Engineer: A tryptophan sits on a helix at this site, among leucines, methionines and a glycine-rich loop. The target is an N-acetyltransferase from Mycobacteroides abscessus: MESLTDDHVLDGFTCGDDAMDQWLHGTARRANRSGSAAVTVCTHPVEGVVGFFALASHEVRGVDITNSDRAGLRIVPATLLARMGLSTHLRGDGLGAELLVEALRYAVVASGAVGSRLLVVDAKNEALAEWYQRMDFKRSKSDTLRLYMTMSTARGAVDTLAELAGPGA

The starting binder is a nanobody, numbered sequentially: EVQLVESGGGLVQAGGSLGLSCSASGLKLSGSINGWYRQAPGKQREFVARISLSRGTKYADTVKGRFTISRDNAKNTVYLQMNSLKPEDTAVYYCSSEDFLNEHYWGQGTLVTVSS

Predicted complex (target, then binder):
């Protein structure tokens, strides 16, 4: 996993979603350079870029979430997992689970530096929203395709995973 | 290559207990929804239990209070503890994993037979 650079070759990458592919090919480098998103890529020694995710700062209105989760804030600071994609020719190799774990780990680490109470995900459709809901995310009241989890919960899940990586991970 | 391998099946008397395990290779179980399904002879495969990222669990009504799913992330293994077993629990039990891309992975199954 590494930050997106101008040296990465993206031309052959497809995740099977045209909008996602177009964003990666046309916008991701600008977003990363301008600081509107932090784009991380997964590289394979032979295949090149095989996956990516994008994190951004975000705000959630307190009225869109439960009272306990908003902690009295009208505007709740958050980290958004805005985009996540995996190369179609590497589907079925277990990399989808790995990509999610790494995206969560990066978000939790970032929240230690910037102060972020929630982790937010965008689901492109109802099926993905239901999957996130089964992964312990809660739906936002105003947009049921936007889901959230407290960073405390996310940290607990990630800290268990970090013990597997050992020192220097 | 992804492999899910179930173990722990066997013959047990009604009222007894049995622990199943599912070891995964090539797949991080913690990054997916892990579950147990079962299929009795002549019946369709049915949901038994699932466990999620922060270890949230769900059970079929027919096994609530008797079965417990758990996961050991260090061993990359998911478990199903089955207590108070009944003859109707007789089935082949399958371990499953589902990631955010709708990729489903299945084990080969382990047979559990509960005699009366």
């Amino acid at each position: 996993m590494e930050s997106l650079t101008d040296d990465h070759v993206l031309d052959g990458f497809t995740c099977g979603d045209d909008a996602m592919d177009q964003w990666l090919h046309g916008t991701a480098r600008r977003a990363n350079r301008s600081g509107s998103a932090a784009v991380t890529v997964c590289t394979h020694p032979v295949e090149g870029v095989v996956g990516f995710f994008a994190l951004a700062s975000h705000e959630v209105r307190g009225v869109d979430i439960t009272n306990s989760d908003r902690a009295g804030l009208r505007i709740v600071p958050a980290t958004l997992l805005a985009r996540m994609g995996l190369s179609t020719h590497l589907r079925g190799d277990g990399l989808g689970a790995e990509l999610l774990v790494e995206a969560l780990r990066y978000a939790v680490v970032a929240s230690g530096a910037v102060g972020s109470r929630l982790l937010v995900v965008d689901a492109k459709n109802e099926a993905l929203a239901e999957w996130y809901q089964r992964m312990d995310f809660k739906r936002s009241k105003s947009d049921t395709l936007r889901l959230y989890m407290t960073m405390s919960t996310a940290r607990g899940a990630v800290d268990t995973l970090a013990e597997l990586a050992g020192p220097g991970a | 290559e992804v492999q899910l391998v179930e173990s722990g099946g066997g013959l047990v008397q009604a009222g007894g207990s049995l622990g199943l395990s599912c070891s995964a290779s090539g797949l991080k179980l913690s990054g997916s929804i892990n579950g147990w399904y079962r299929q009795a002879p002549g019946k369709q495969r049915e949901f038994v239990a699932r466990i999620s990222l922060s270890r949230g669990t769900k059970y079929a009504d027919t096994v609530k209070g008797r079965f417990t799913i758990s996961r050991d992330n260090a061993k990359n293994t998911v478990y199903l503890q089955m207590n108070s077993l009944k003859p109707e629990d007789t089935a082949v039990y399958y371990c499953s994993s589902e990631d955010f891309l709708n990729e489903h992975y299945w084990g080969q199954g382990t047979l559990v037979t509960v005699s009366s």

Analyst: That is target Trp131, which meets the binder's CDR1 and CDR3 loops, while CDR2 reaches target Asp136. Every structure and effect here is computed, not measured.

Engineer: True or false: Ile33Asp+Ser54Lys outperforms the starting design.

Analyst: False, it is predicted to bind far worse, with no reliable pose. Binder Ile33 rests against target Trp131, Arg134 and Met135, and binder Ser54 hydrogen-bonds to target Asp136. Burying a charge or losing that small hydroxyl could each be responsible.

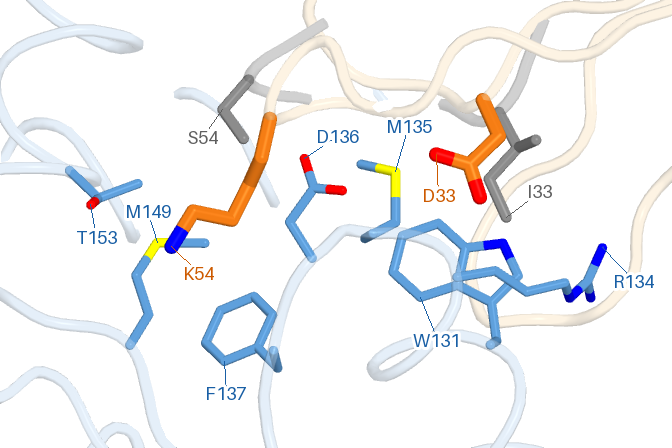
Ile33Asp+Ser54Lys laid onto the earlier pose near target Trp131, Met135 and Asp136, with old side chains gray, new ones orange and target residues blue. Here and below, any dashes link polar atoms that lie close in one sampled model; the text goes by what most predictions agree on, which may be fewer bonds.

Engineer: Does Ser54Thr+Tyr105Phe tend to improve binding or spoil it?

Analyst: It improves predicted binding and becomes the incumbent. Binder Thr54 keeps the hydrogen bonds to target Asp136 and adds packing there, plausibly through its methyl. Binder Phe105 still touches target Gly92 but gives up the hydrogen bond to target Gly94. Neither edit can take sole credit.

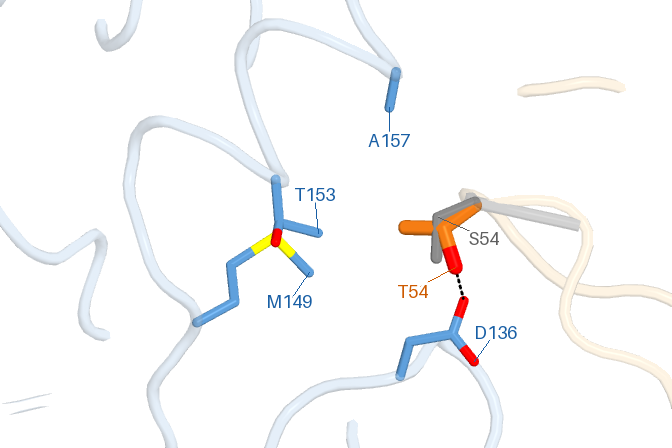
Ser54Thr beside target Asp136, Met149 and Thr153.

Engineer: Gain, loss or no change from Phe100Pro?

Analyst: A large predicted loss. In CDR3, binder Phe100 lies against target Met84, Gly96, Leu99 and Trp131. Proline trades target Met84 and Leu99 for Ala97 and Leu100, and its smaller ring probably leaves this hydrophobic pocket underfilled.

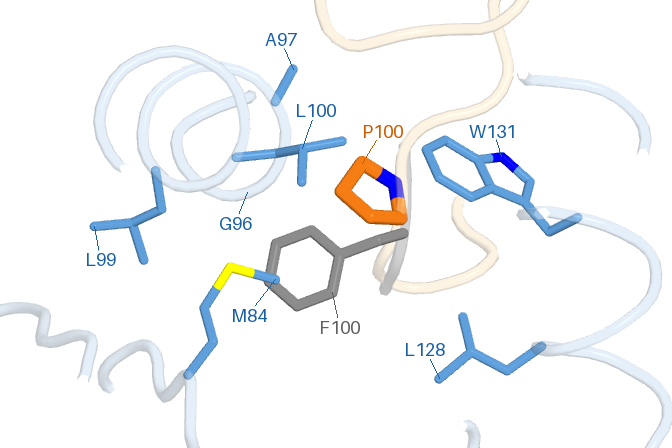
Phe100Pro among target Met84, Gly96, Leu99 and Trp131.

Engineer: Does Leu101Phe+Phe105Gln weaken the interaction?

Analyst: Yes, severely in the prediction, which finds no dependable pose. Binder Leu101 touches target Leu86 and Arg91, and binder Phe105 covers target Gly92. One position gains bulk while the other loses its ring, and their effects can't be separated.

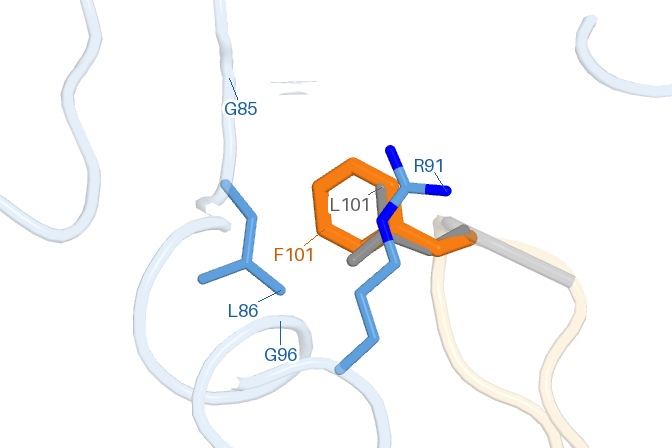
Leu101Phe near target Leu86 and Arg91.

Engineer: Would Gly31Gln+Leu53Val+Phe100Gly+Glu103Arg be a step backward?

Analyst: Yes, modelled binding is far worse and the placement uncertain. The edits shrink binder Leu53 and Phe100, both hydrophobic contacts, and put a positive charge beside target Arg91. Glutamine may also crowd the spot where binder Gly31 grazes target Trp131 and Met135.

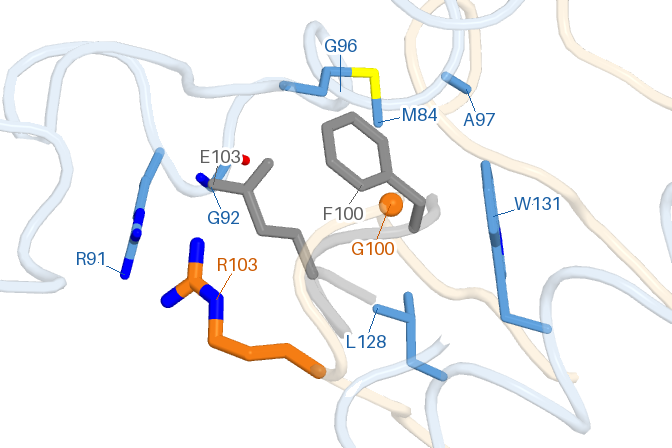
Phe100Gly+Glu103Arg near target Met84, Arg91 and Trp131.

Engineer: True or false: Leu53Phe+Glu103Gly beats the incumbent.

Analyst: False, it is expected to fall far short, with no trustworthy pose. Binder Leu53 in CDR2 nestles among target Leu104, Met135 and Ala157, where a ring may not fit. Glycine also removes the binder Glu103 side chain, which touches target Arg91 and hydrogen-bonds to the target's Gly92 backbone.

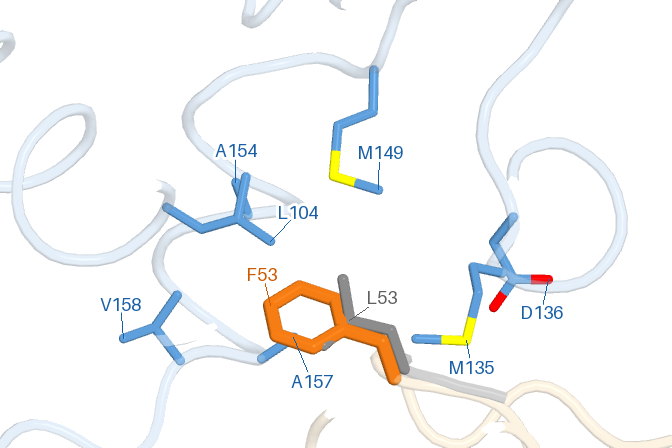
Leu53Phe among target Leu104, Met135 and Ala157.

Engineer: Is Lys28Leu likely to help or hurt?

Analyst: It helps, according to the prediction, and is carried forward. In CDR1, binder Lys28 touches target Val101, while leucine packs against both target Val101 and Glu98. A nonpolar side chain seems to suit this helix face, even though binder Thr54 loses a backbone hydrogen bond to target Asp136.

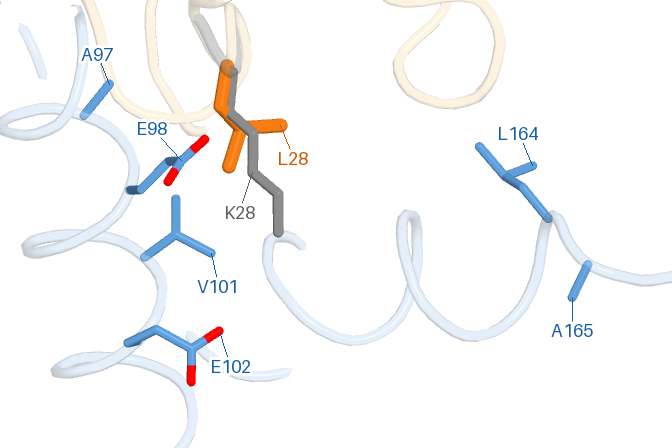
Lys28Leu beside target Glu98 and Val101.

Engineer: Gain, loss or neither from Ser52Thr+Arg55Lys+Gly56Tyr+Asp99Gly?

Analyst: A heavy computed loss. Binder Thr52 keeps serine's hydrogen bond to target Asp136 but leaves target Met135, and binder Gly99 loses the backbone hydrogen bond to target Trp131. Binder positions 55 and 56 offer little contact before or after. Binder Arg50 also goes from packing against target Arg134 to a potentially repulsive approach.

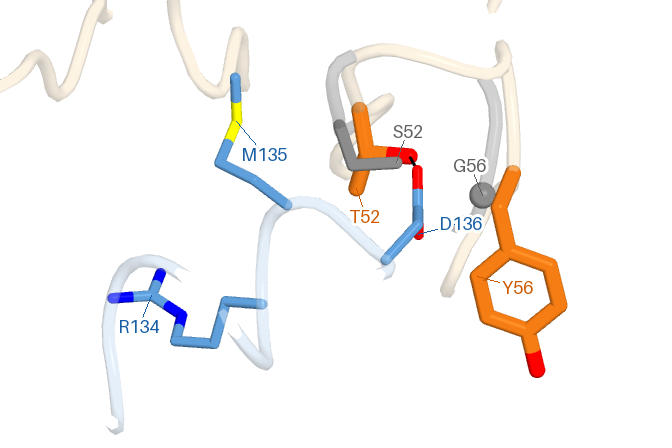
Ser52Thr+Gly56Tyr near target Arg134, Met135 and Asp136.

Engineer: Does Leu27Thr+Asp99Asn+Phe100Val+Phe105Thr loosen the interaction?

Analyst: Yes, it is predicted to weaken it. Binder Thr27 gains a hydrogen bond to target Gly94, and binder Asn99 keeps the one to target Trp131. But binder Val100 no longer reaches target Gly96, Leu99 or Leu128, and binder Thr105 leaves target Gly92. The lost packing probably outweighs the new bond.

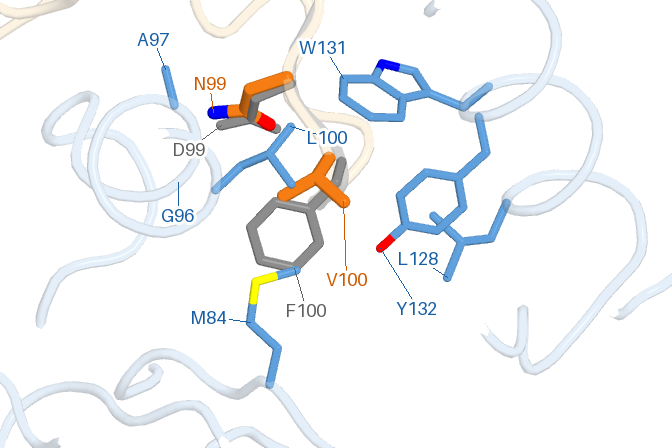
Asp99Asn+Phe100Val near target Gly96, Leu128 and Trp131.

Engineer: Is Ser52Lys+Thr54Arg+Gly56Arg+Asp99Val a step backward?

Analyst: Yes, a big one in the prediction, with no convincing pose. Positive charges might seem to suit target Asp136, but long side chains replace the two binder hydroxyls bonded to it, and target Arg134 is close by. The valine at binder position 99 could contribute too.

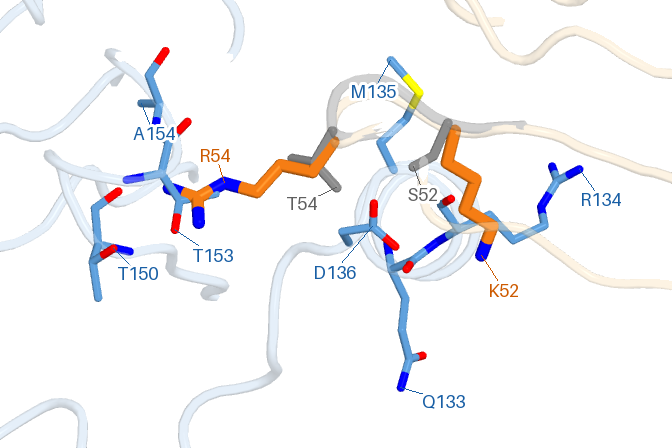
Ser52Lys+Thr54Arg laid onto the earlier pose near target Arg134 and Asp136.

Engineer: True or false: Ser52Arg+Asp99Tyr binds better than the incumbent.

Analyst: False, predicted binding is much poorer and the pose unresolved. Binder Ser52 fits against target Met135 and Asp136, and binder Asp99 against target Gly96 and Trp131. Either replacement may simply be too large.

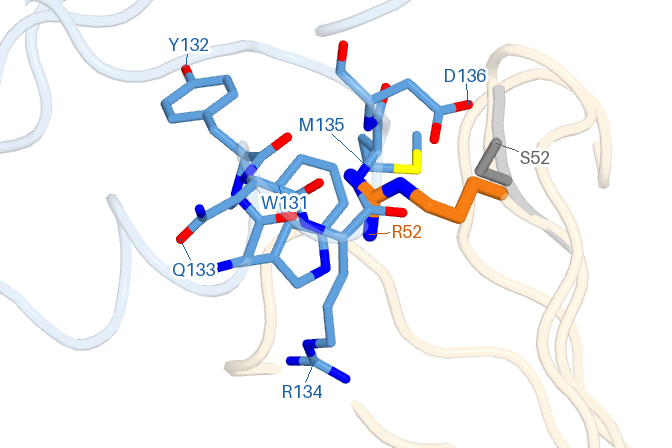
Ser52Arg laid onto the earlier pose near target Arg134, Met135 and Asp136.

Engineer: Does Gly31Leu+Phe100Pro+Leu101Phe+Phe105Tyr improve matters or spoil them?

Analyst: It spoils predicted binding badly, leaving no credible pose. Binder Tyr105 merely restores the starting residue. Leucine may lack room where binder Gly31 skims target Ala97, Val101 and Met135, but the edits at binder positions 100 and 101 also reshape the contact with target Met84 and Leu86.

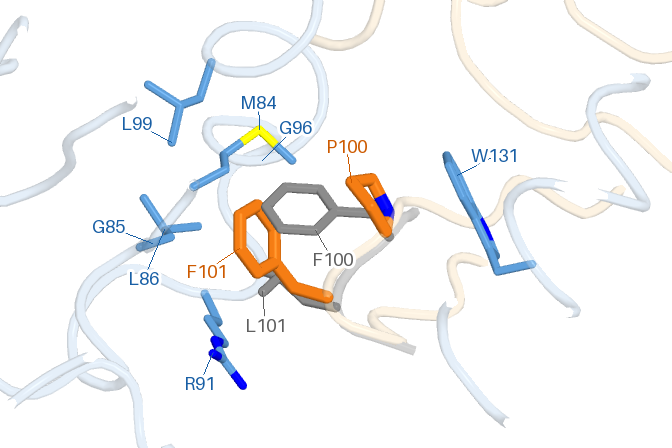
Phe100Pro+Leu101Phe near target Met84, Leu86 and Trp131.

Engineer: Gain, loss or no change from Phe100Pro alone, now that the incumbent carries Leu28?

Analyst: A predicted loss, though milder than before. Proline keeps target Met84 this time and picks up Ala97 and Leu100, but abandons target Leu99 and Leu128. Binder Leu101 also slips off target Arg91. The pocket again seems short of bulk.

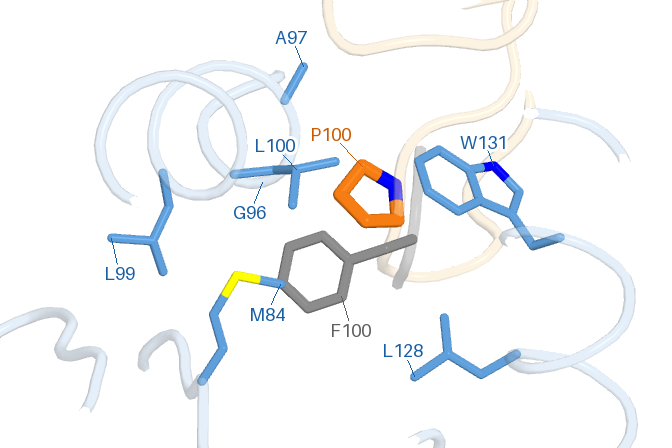
Phe100Pro among target Met84, Leu99, Leu128 and Trp131.

Engineer: Does Gly31Ser+Ser52Met weaken binding?

Analyst: Yes, greatly, as modelled, and no firm pose emerges. Methionine cannot replace binder Ser52's hydrogen bond to target Asp136, and even serine may crowd binder position 31. Every variant changing either position fares badly, although neither is changed alone.

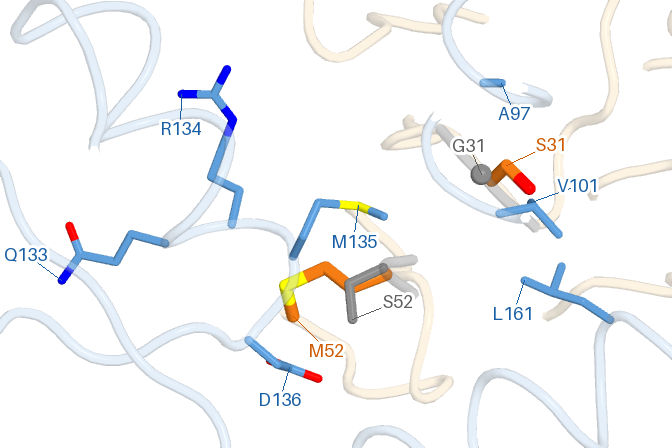
Gly31Ser+Ser52Met near target Val101, Met135 and Asp136.

Engineer: Would Ser30Ile+Phe100Pro+Leu101Phe+Asn102Leu set the binder back?

Analyst: No, it is a predicted step forward and the new incumbent. Binder Ile30 adds target Ala157 to its contact with Leu161. Binder Leu102 meets target Ala127 and Trp131, where asparagine had no steady partner. Binder Phe101 keeps target Leu86 and Arg91 and extends to Met84, Gly85, Gly96 and Leu99, apparently covering ground that binder Pro100 vacates. That pair also appears in a failed variant containing Gly31Leu, so context matters and the credit goes to the whole set.

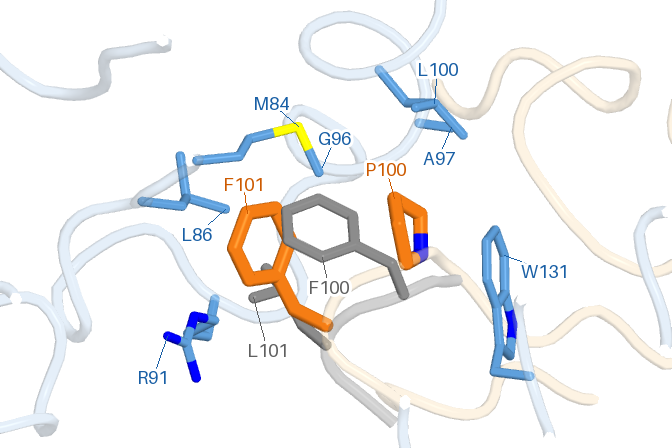
Phe100Pro+Leu101Phe among target Met84, Leu86, Arg91 and Trp131.

Engineer: Which design is best overall?

Analyst: This one, which carries Lys28Leu+Ser30Ile+Ser54Thr+Phe100Pro+Leu101Phe+Asn102Leu+Tyr105Phe and is predicted to bind far better than the start, with a confidently modelled interface: EVQLVESGGGLVQAGGSLGLSCSASGLLLIGSINGWYRQAPGKQREFVARISLTRGTKYADTVKGRFTISRDNAKNTVYLQMNSLKPEDTAVYYCSSEDPFLEHFWGQGTLVTVSS

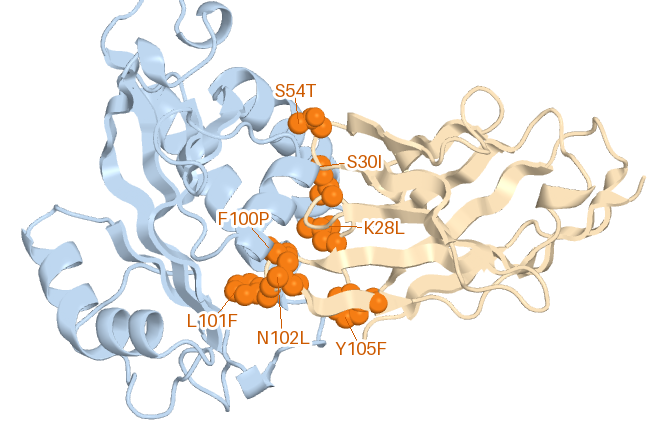
The final complex, with the target pale blue, the binder pale orange and side chains that differ from the start as orange spheres.

Engineer: So what does this target want from a binder?

Analyst: The predictions favor hydrophobic coverage edged by a few polar anchors. Around target Met84, Leu99 and Trp131, they favor an aromatic ring from CDR3, either binder Phe100 or Phe101 flanked by Pro100 and Leu102. Along the target's helices, they favor aliphatic side chains at binder positions 28, 30, 33 and 53, with Leu28 the only gain shown by a single edit.

The favored designs keep small hydroxyls at binder positions 52 and 54 for target Asp136. They also keep binder Glu98's salt bridge to target Arg134, binder Asp99's backbone bond to target Trp131, binder Glu103 against target Arg91, and a ring at binder position 105 over target Gly92.

The predictions argue against shrinking binder position 100 without compensation nearby. More tentatively, since these edits come in groups, they disfavor any side chain at binder position 31, a charge at 33, resizing 53, and long residues facing target Asp136.